Engineer: The target is chloroplastic FAD synthetase 1 (RIBF1) from Arabidopsis thaliana: AEGLSPVAGGIVALGKFDALHIGHRELAIQAARIGTPYLLSFVGLAEVLGWKPRAPIVAKCDRKRVLSSWASYCGNIAPVEFEIEFASVRHLNPQQFVEKLSRELRVCGVVAGENYRFGYRASGDASELVRLCKDFGISAYIINSVMDKNQVSVNTEEEDSKSKERGQVSSTRVRHALAAGDVRYVTELLGRPHRVISRTRTQDLTSKRGRISLQTSSLLNLPPGNGVYKACSLIVGDKHPISCKVIVDTSNLYIETEEERFHNSDESQEFQLLGIEFG

The starting binder is a nanobody, numbered sequentially rather than by an antibody scheme: ELQLVESGGGLVQAGGSLTVSCAASGFTFSDYAMGWSRQAPGKERELVAAITSGGSTYYADTVKGRFTISRDNAKNTLYLQMNSLKPEDTAMYYCAAKPSYWGFDLSEDFDYWGQGTQVTVSG

Predicted starting complex, target first:
Amino acid sequence: AEGLSPVAGGIVALGKFDALHIGHRELAIQAARIGTPYLLSFVGLAEVLGWKPRAPIVAKCDRKRVLSSWASYCGNIAPVEFEIEFASVRHLNPQQFVEKLSRELRVCGVVAGENYRFGYRASGDASELVRLCKDFGISAYIINSVMDKNQVSVNTEEEDSKSKERGQVSSTRVRHALAAGDVRYVTELLGRPHRVISRTRTQDLTSKRGRISLQTSSLLNLPPGNGVYKACSLIVGDKHPISCKVIVDTSNLYIETEEERFHNSDESQEFQLLGIEFG
Amino acid sequence: ELQLVESGGGLVQAGGSLTVSCAASGFTFSDYAMGWSRQAPGKERELVAAITSGGSTYYADTVKGRFTISRDNAKNTLYLQMNSLKPEDTAMYYCAAKPSYWGFDLSEDFDYWGQGTQVTVSG
């Protein structure tokens, strides 16, 4: 019996980890307090459900970097993302899904948010998850939602302290903040600067008069709204970040820096990945 | 194309009851989570209640125990029964939809809204 899954004996955080925001990070932190932390993600949802896909908040190729940065919060163990094809679980009821976690994936425990829904037609909730996990010998831990608070809030016990909260940290808030161009607020929600990845033709990396021009169609994830962003960093390969100004418009993204060339010894490659951090 | 049409709003005395409904078309209703949001003048939109296609619900604390969300998948219709209405419940009520089956937080990420139906609570 050598069919052990990659997550066997681990503690899996359950959810939709599109933004990898501080609420998602909290699930990973709690998993790491209990055992080896994993994020269990579903792939192929849009294809199975016939949805029009949206641009991701985090580029797929950038997810491992983000998760690695969580190691310091997770006892020096970066959580690992494990992907399940949604088509393979789409019709499972809540009991069948927990049975899969226990008997096929062999997980030791799960961590989920209090508003988590699962199973066919999202029929299961966090209370049912706890009950079912007990039945199948898996530990289950329900985590309170992470609330969006000002980083420096002047709160008193006499005020209705809940009136000062801006609500739950969520992917929706991240998307709205990005659309508004509020990259500082995005940094607060994500716990990191937002990084946009472009798959850029190598020939386009040569700056002329300190400007690189990219089409927004080359971006692998969601940029901030139209505007001028003065405190940005350009990342080319493993080189030190280069300070820059970024101008975003509907069709184009312009990067202005004093560096004239950004190519490396890989000039034989037709495309390279370019990172742009906002903030 | 996805369409959400609300109806049933109106003027109600404080303490009264009202049911609003939402007719949905242009998508497979049973594949969507549905919800009700409200917006009073000068206020931000607030998610009031939501329901998955499998019947699991969410309610904002401000309406728990007074409002009941339900859906009829055969008729592609969403309902909100509002009891013990208060003047602060006065708002435009919007039907909302999100295509999601698994792993989402029911309290966030609604992408589509209808045009709304006005509920006014006097007294």
């Amino acid at each position: 019996a050598e069919g052990l899954s990659p997550v066997a004996g681990g503690i899996v955080a359950l959810g939709k980890f599109d933004a990898l925001h501080i609420g998602h990070r909290e699930l990973a932190i709690q998993a790491a307090r209990i055992g080896t932390p994993y994020l269990l993600s579903f792939v192929g949802l849009a294809e199975v459900l016939g949805w029009k896909p949206r641009a991701p908040i985090v580029a797929k190729c950038d997810r491992k970097r983000v998760l690695s940065s969580w190691a310091s919060y997770c006892g020096n163990i970066a959580p690992v993302e494990f992907e399940i094809e949604f088509a393979s679980v789409r019709h499972l009821n809540p009991q069948q899904f927990v049975e899969k976690l226990s008997r096929e994936l062999r997980v030791c425990g799960v961590v989920a948010g209090e508003n988590y829904r699962f199973g066919y037609r999202a029929s299961g909730d966090a209370s049912e998850l706890v009950r079912l996990c007990k039945d199948f010998g898996i530990s289950a831990y329900i985590i309170n939602s992470v609330m969006d608070k000002n980083q420096v809030s002047v709160n008193t016990e006499e005020e209705d302290s809940k009136s000062k909260e801006r609500g739950q940290v969520s992917s929706t808030r991240v998307r709205h903040a990005l659309a508004a161009g509020d990259v500082r607020y995005v940094t607060e929600l994500l716990g990191r600067p937002h990084r946009v990845i472009s798959r850029t033709r190598t020939q386009d990396l040569t700056s002329k008069r300190g400007r690189i021009s990219l089409q927004t169609s080359s971006l692998l994830n969601l940029p901030p709204g139209n505007g001028v962003y003065k405190a940005c960093s350009l990342i080319v390969g493993d080189k030190h970040p280069i300070s820059c100004k970024v101008i975003v418009d509907t069709s184009n993204l312009y990067i202005e820096t004093e560096e004239e060339r950004f190519h490396n010894s890989d000039e034989s490659q037709e495309f390279q990945l370019l990172g742009i951090e906002f903030g | 194309e996805l369409q959400l049409v609300e109806s049933g709003g109106g003027l109600v005395q404080a303490g009264g009851s009202l049911t609003v409904s939402c007719a949905a078309s242009g998508f497979t209703f049973s594949d969507y989570a549905m919800g009700w949001s409200r917006q009073a003048p000068g206020k931000e939109r607030e998610l009031v209640a939501a329901i998955t296609s499998g019947g699991s619900t969410y309610y904002a604390d401000t309406v728990k125990g007074r409002f009941t969300i339900s859906r009829d998948n055969a008729k592609n219709t969403l309902y909100l029964q509002m009891n013990s209405l208060k003047p602060e419940d006065t708002a435009m009520y919007y039907c909302a939809a999100k295509p999601s089956y698994w792993g989402f937080d029911l309290s966030e990420d609604f992408d589509y809204w209808g045009q709304g139906t006005q509920v006014t609570v006097s007294g």

Where does it sit?

Analyst: Its CDR3 places W102 among target F42, F86, V89 and F97, while CDR2 lies against the target loop carrying R117, R121 and A122. Every structure and effect on binding here comes from computation, not experiment.

Engineer: The first candidate has G54→E and E108→D. Binder G54 makes a backbone hydrogen bond with target R121, and binder E108 rests against target S170. What do these replacements do to affinity?

Analyst: They lower predicted affinity, so the starting design stays. E54 touches target R121 without the backbone bond, while D108 adds a hydrogen bond to target S171. The CDR2 turn may need glycine's flexibility, though neither replacement is tested alone.

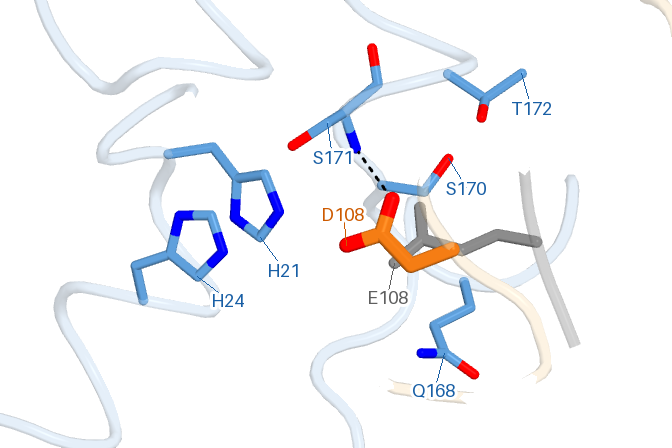
Binder E108→D, with the old side chain gray, the new one orange, and target residues including S170 and S171 blue. Each close-up shows one of several predicted models, with close polar atoms joined by dashes; the text follows the consensus of the predictions, so the two can differ.

Engineer: Next are D31→Y and S53→T. Binder D31 grazes target R90, and binder S53 hydrogen-bonds to the backbone of target R121. Does binding rise?

Analyst: Yes, it is predicted to rise, making this the best design so far. Y31 only brushes target L49 and R90, and T53 loses the bond. However, binder W102 gains contacts with target R90, F118 and A122, so the benefit may be indirect.

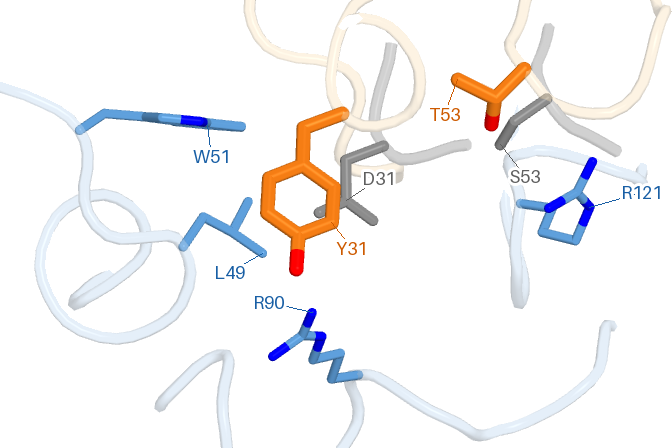
Binder D31→Y and S53→T with target L49, W51, R90 and R121.

Engineer: Now take A50→T, T53→S and E108→D. Binder A50 has no lasting contact, T53 skims target R121, and E108 meets target H21 and S170. Is binding left intact?

Analyst: No, predicted binding is severely impaired, and no reliable placement emerges. A larger, branched residue at position 50 might crowd the binder's loops, but there are no contacts to confirm that.

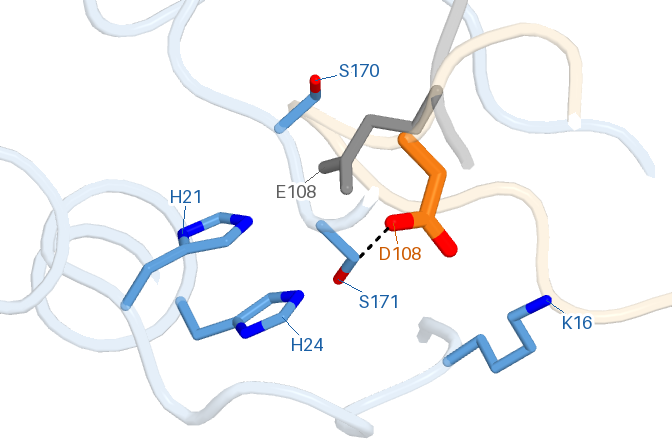
Binder E108→D with target H21, H24, S170 and S171.

Engineer: Suppose T53→S and E108→D come instead with A33→T, at another binder position lacking steady contact. Is that worse than the best design so far?

Analyst: No, their computed binding is comparable, so nothing is adopted. T33 stays off the target. D108 hydrogen-bonds to target H21, H24 and S171, but nearby target D18 may repel it. This points to A50→T as the likely trouble in the previous candidate.

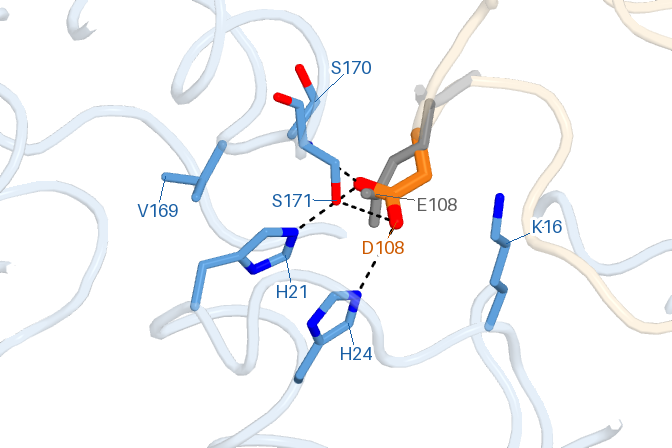
Binder E108→D with target K16, H21, H24 and S171.

Engineer: Consider Y101→E, G103→W and F104→W. Binder Y101 contacts target K16, L45, W51 and F86, while the other two pair backbones with target R117. What happens to affinity?

Analyst: Predicted affinity drops sharply, with no dependable bound arrangement. Plausibly, a charge suits that largely hydrophobic patch poorly and the tryptophans crowd the backbone pairing, but their effects can't be separated.

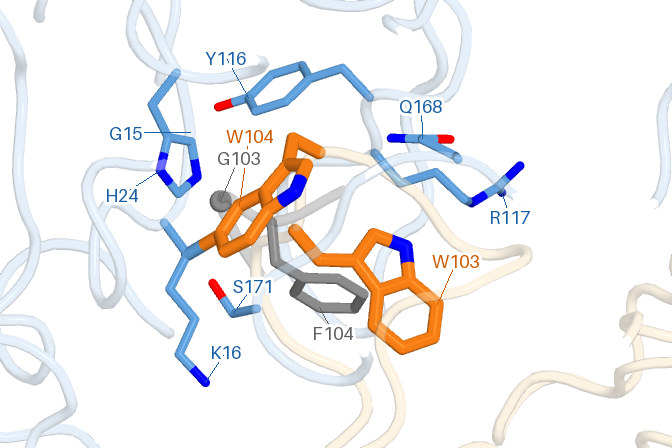
Binder G103→W and F104→W with target K16, Y116 and R117.

Engineer: Then come S30→D, T53→S and S100→N. Neither binder serine has a steady partner, and T53 lightly touches target R121. Does binding increase?

Analyst: Yes, modelled binding increases, and all three carry forward. D30 forms a salt bridge with target R121, S53 hydrogen-bonds to that same arginine, and N100 bonds to target K16. Giving these basic residues polar partners probably helps.

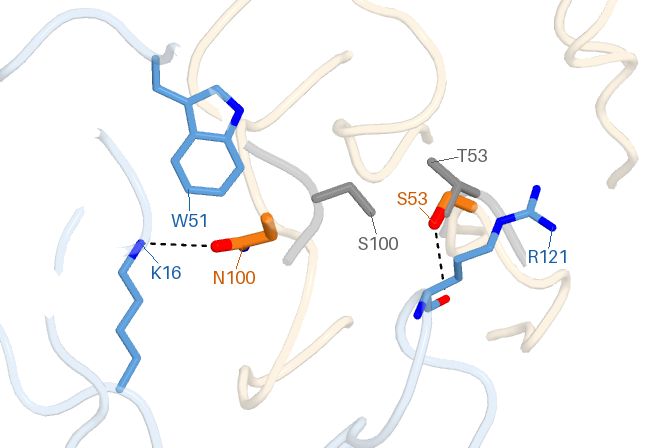
Binder T53→S and S100→N with target K16, W51 and R121.

Engineer: The next candidate has G35→S and N100→Y. Binder G35 makes no stable contact, and N100 holds that bond to target K16. Is binding preserved?

Analyst: No, it is expected to weaken greatly. S35 finds no partner, and Y100 trades the bond for contact with target A122. The ring may be too bulky, or serine may disturb the nanobody internally.

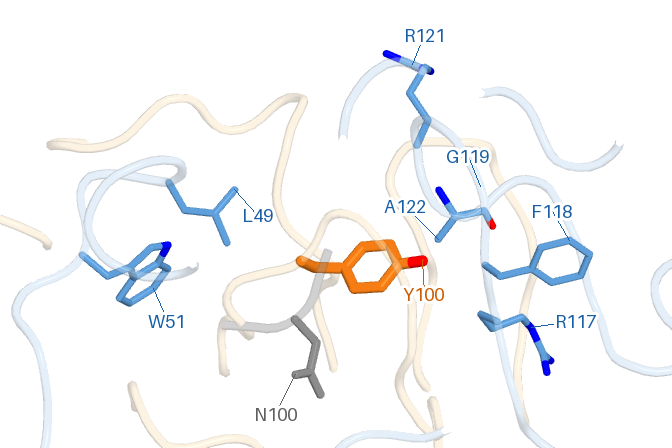
Binder N100→Y with target W51, R121 and A122.

Engineer: From the same binder residues, is G35→S with N100→L worse than the best design so far?

Analyst: Yes, far worse in the prediction. L100 loses the bond to target K16 and just grazes target W51 and A122. Position 100 may dislike large hydrophobic groups, but both candidates share G35→S, so the cause is unresolved.

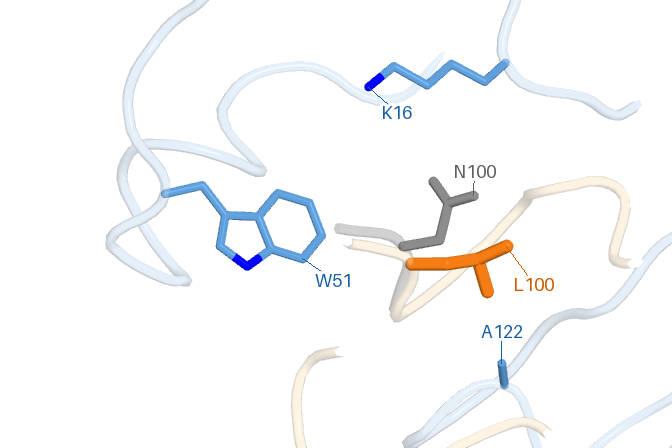
Binder N100→L with target K16, W51 and A122.

Engineer: Take D30→Q, Y31→F and Y58→H. Binder D30 pairs with target R121, Y31 contacts target L49 and W51 and hydrogen-bonds to target R90, and Y58 lies against target N115. How does affinity respond?

Analyst: Computed affinity falls steeply, and the binder's position becomes uncertain. Removing both the aspartate's charge and the Y31 hydroxyl could loosen CDR1's hold, though H58 may also contribute.

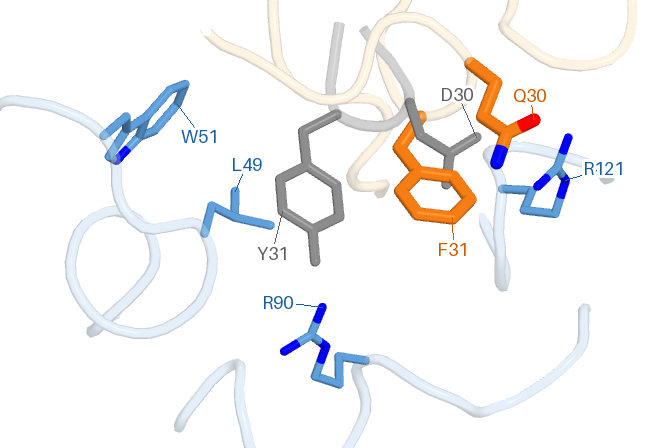
Binder D30→Q and Y31→F with target L49, W51, R90 and R121.

Engineer: What about Y58→W, N100→S and L106→I? Binder Y58 touches target N115, N100 bonds to target K16, and L106 pairs backbones with target N115 while leaning on target R117. Does binding rise?

Analyst: Yes, predicted binding rises, giving a new best design so far. I106 keeps those contacts and adds packing against target N115. W58 brushes target N115 and R117, and S100 brushes target W51. Isoleucine's shape may fit better, though the credit is shared. The bond from position 100 to target K16 appears dispensable.

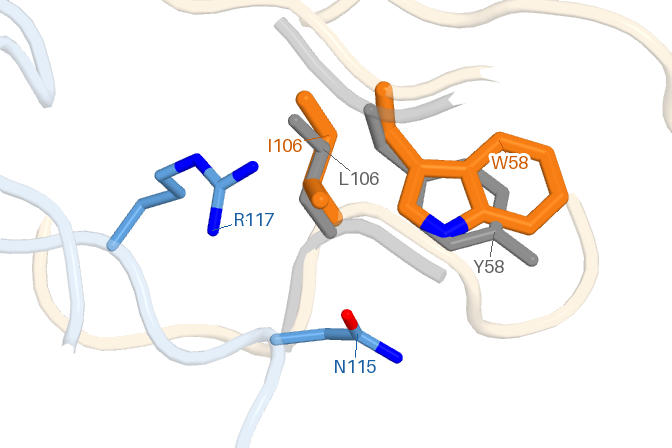
Binder L106→I and Y58→W with target N115 and R117.

Engineer: Binder Y32 rests against target W51. Does Y32→L alone leave binding intact?

Analyst: Probably not, as the prediction leans toward weaker binding, so tyrosine stays. L32 has no steady contact, and binder Y31 loses its backbone hydrogen bond to target W51, although binder F27 now touches that tryptophan. Leucine likely lacks the reach and flat face of the ring.

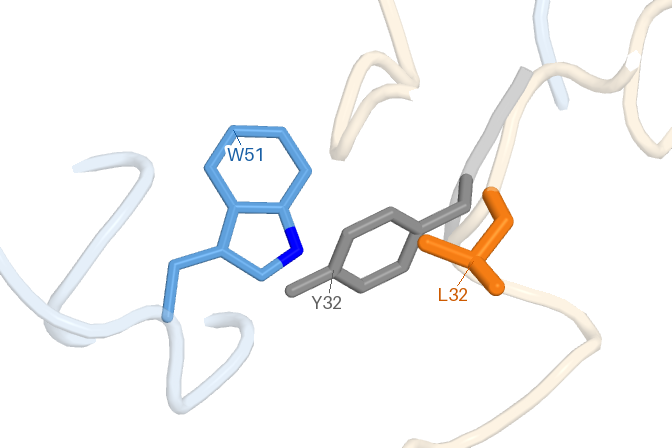
Binder Y32→L with target W51.

Engineer: Now T28→D, G35→S and W58→Y. Of these binder residues, only W58 meets the target, lightly, at target N115 and R117. Is this candidate worse?

Analyst: Probably, going by computed binding, and it is set aside. Y58 settles against target N115, while D28 and S35 have no lasting partners. These contacts don't explain a decline, though G35→S is again present.

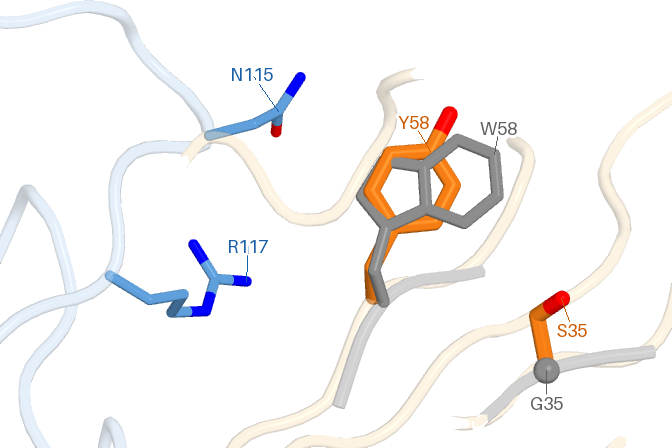
Binder W58→Y and G35→S with target N115 and R117.

Engineer: Combine W58→Y instead with T62→S and E108→Q. Binder T62 is a framework residue without steady contact, and E108 touches target S170. What does that do to affinity?

Analyst: Nothing meaningful. Predicted affinity holds steady, and the best design so far stands. Y58 meets target N115 and Q108 adds contact with target Q168, while binder D109 loses its salt bridge to target R173. Gains and losses may cancel.

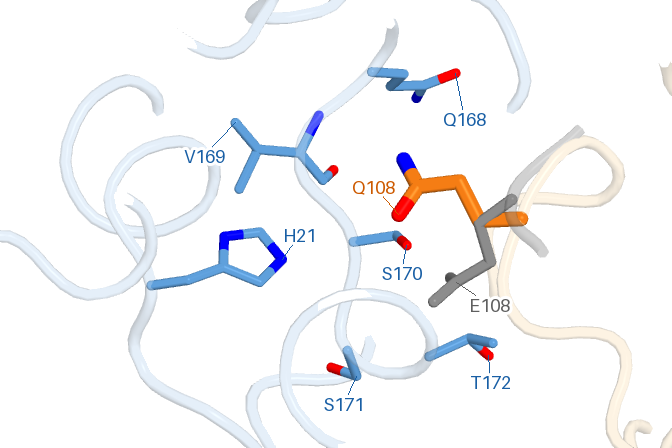
Binder E108→Q with target Q168, S170 and S171.

Engineer: Consider G54→D, D105→Y and E108→S. Binder G54 pairs backbones with target R121, D105 touches target N115 and hydrogen-bonds to target Q168, and E108 contacts target S170. Does binding improve?

Analyst: No, it is predicted to fall a long way, leaving no trustworthy complex. Losing glycine may strain the CDR2 turn, as suspected earlier, and tyrosine may overfill the aspartate's polar site. No single replacement can be blamed.

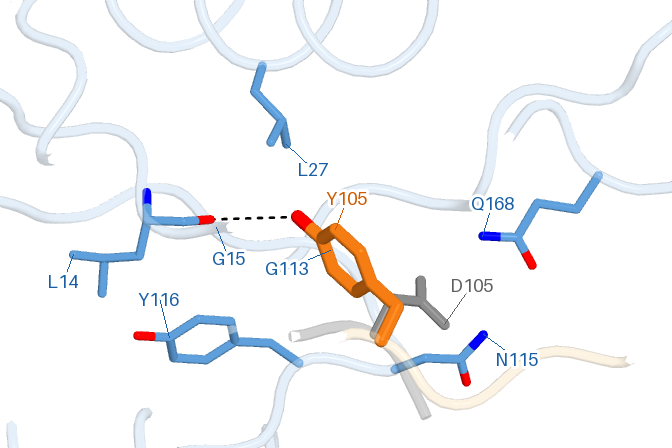
Binder D105→Y with target N115, Y116 and Q168.

Engineer: Which design is best overall?

Analyst: The one carrying S30→D, D31→Y, Y58→W and L106→I relative to the start. It is predicted to bind far better, with a confidently modelled interface: ELQLVESGGGLVQAGGSLTVSCAASGFTFDYYAMGWSRQAPGKERELVAAITSGGSTWYADTVKGRFTISRDNAKNTLYLQMNSLKPEDTAMYYCAAKPSYWGFDISEDFDYWGQGTQVTVSG

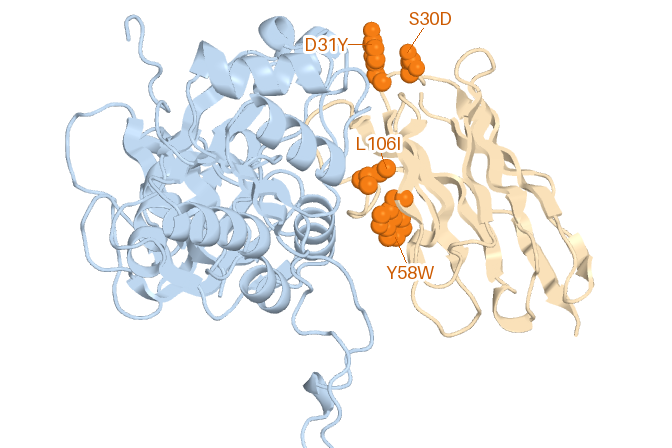
The final complex, with the target pale blue, the binder pale orange, and side chains that differ from the start as orange spheres.

Engineer: What does this target want from a binder?

Analyst: The predictions favor aromatic binder residues on its hydrophobic surfaces: W102 among target F42, F86, V89 and F97, and Y31, Y32 and Y101 around target L49 and W51. They favor an acid at binder position 30 and small residues at 53 and 54 beside target R121. Binder G103, F104 and I106 pair backbones with target R117 and N115, while binder D105, D109 and D111 supply acidic partners for target Q168, R173 and R54, respectively.

Binder positions 58 and 108 appear to tolerate some variation, and position 100 fares best small and polar. The predictions argue against replacing binder G35 or G54, enlarging A50, putting an acid at 101, or adding bulk at 103 to 105, although each of those cautions rests on replacements made in combination.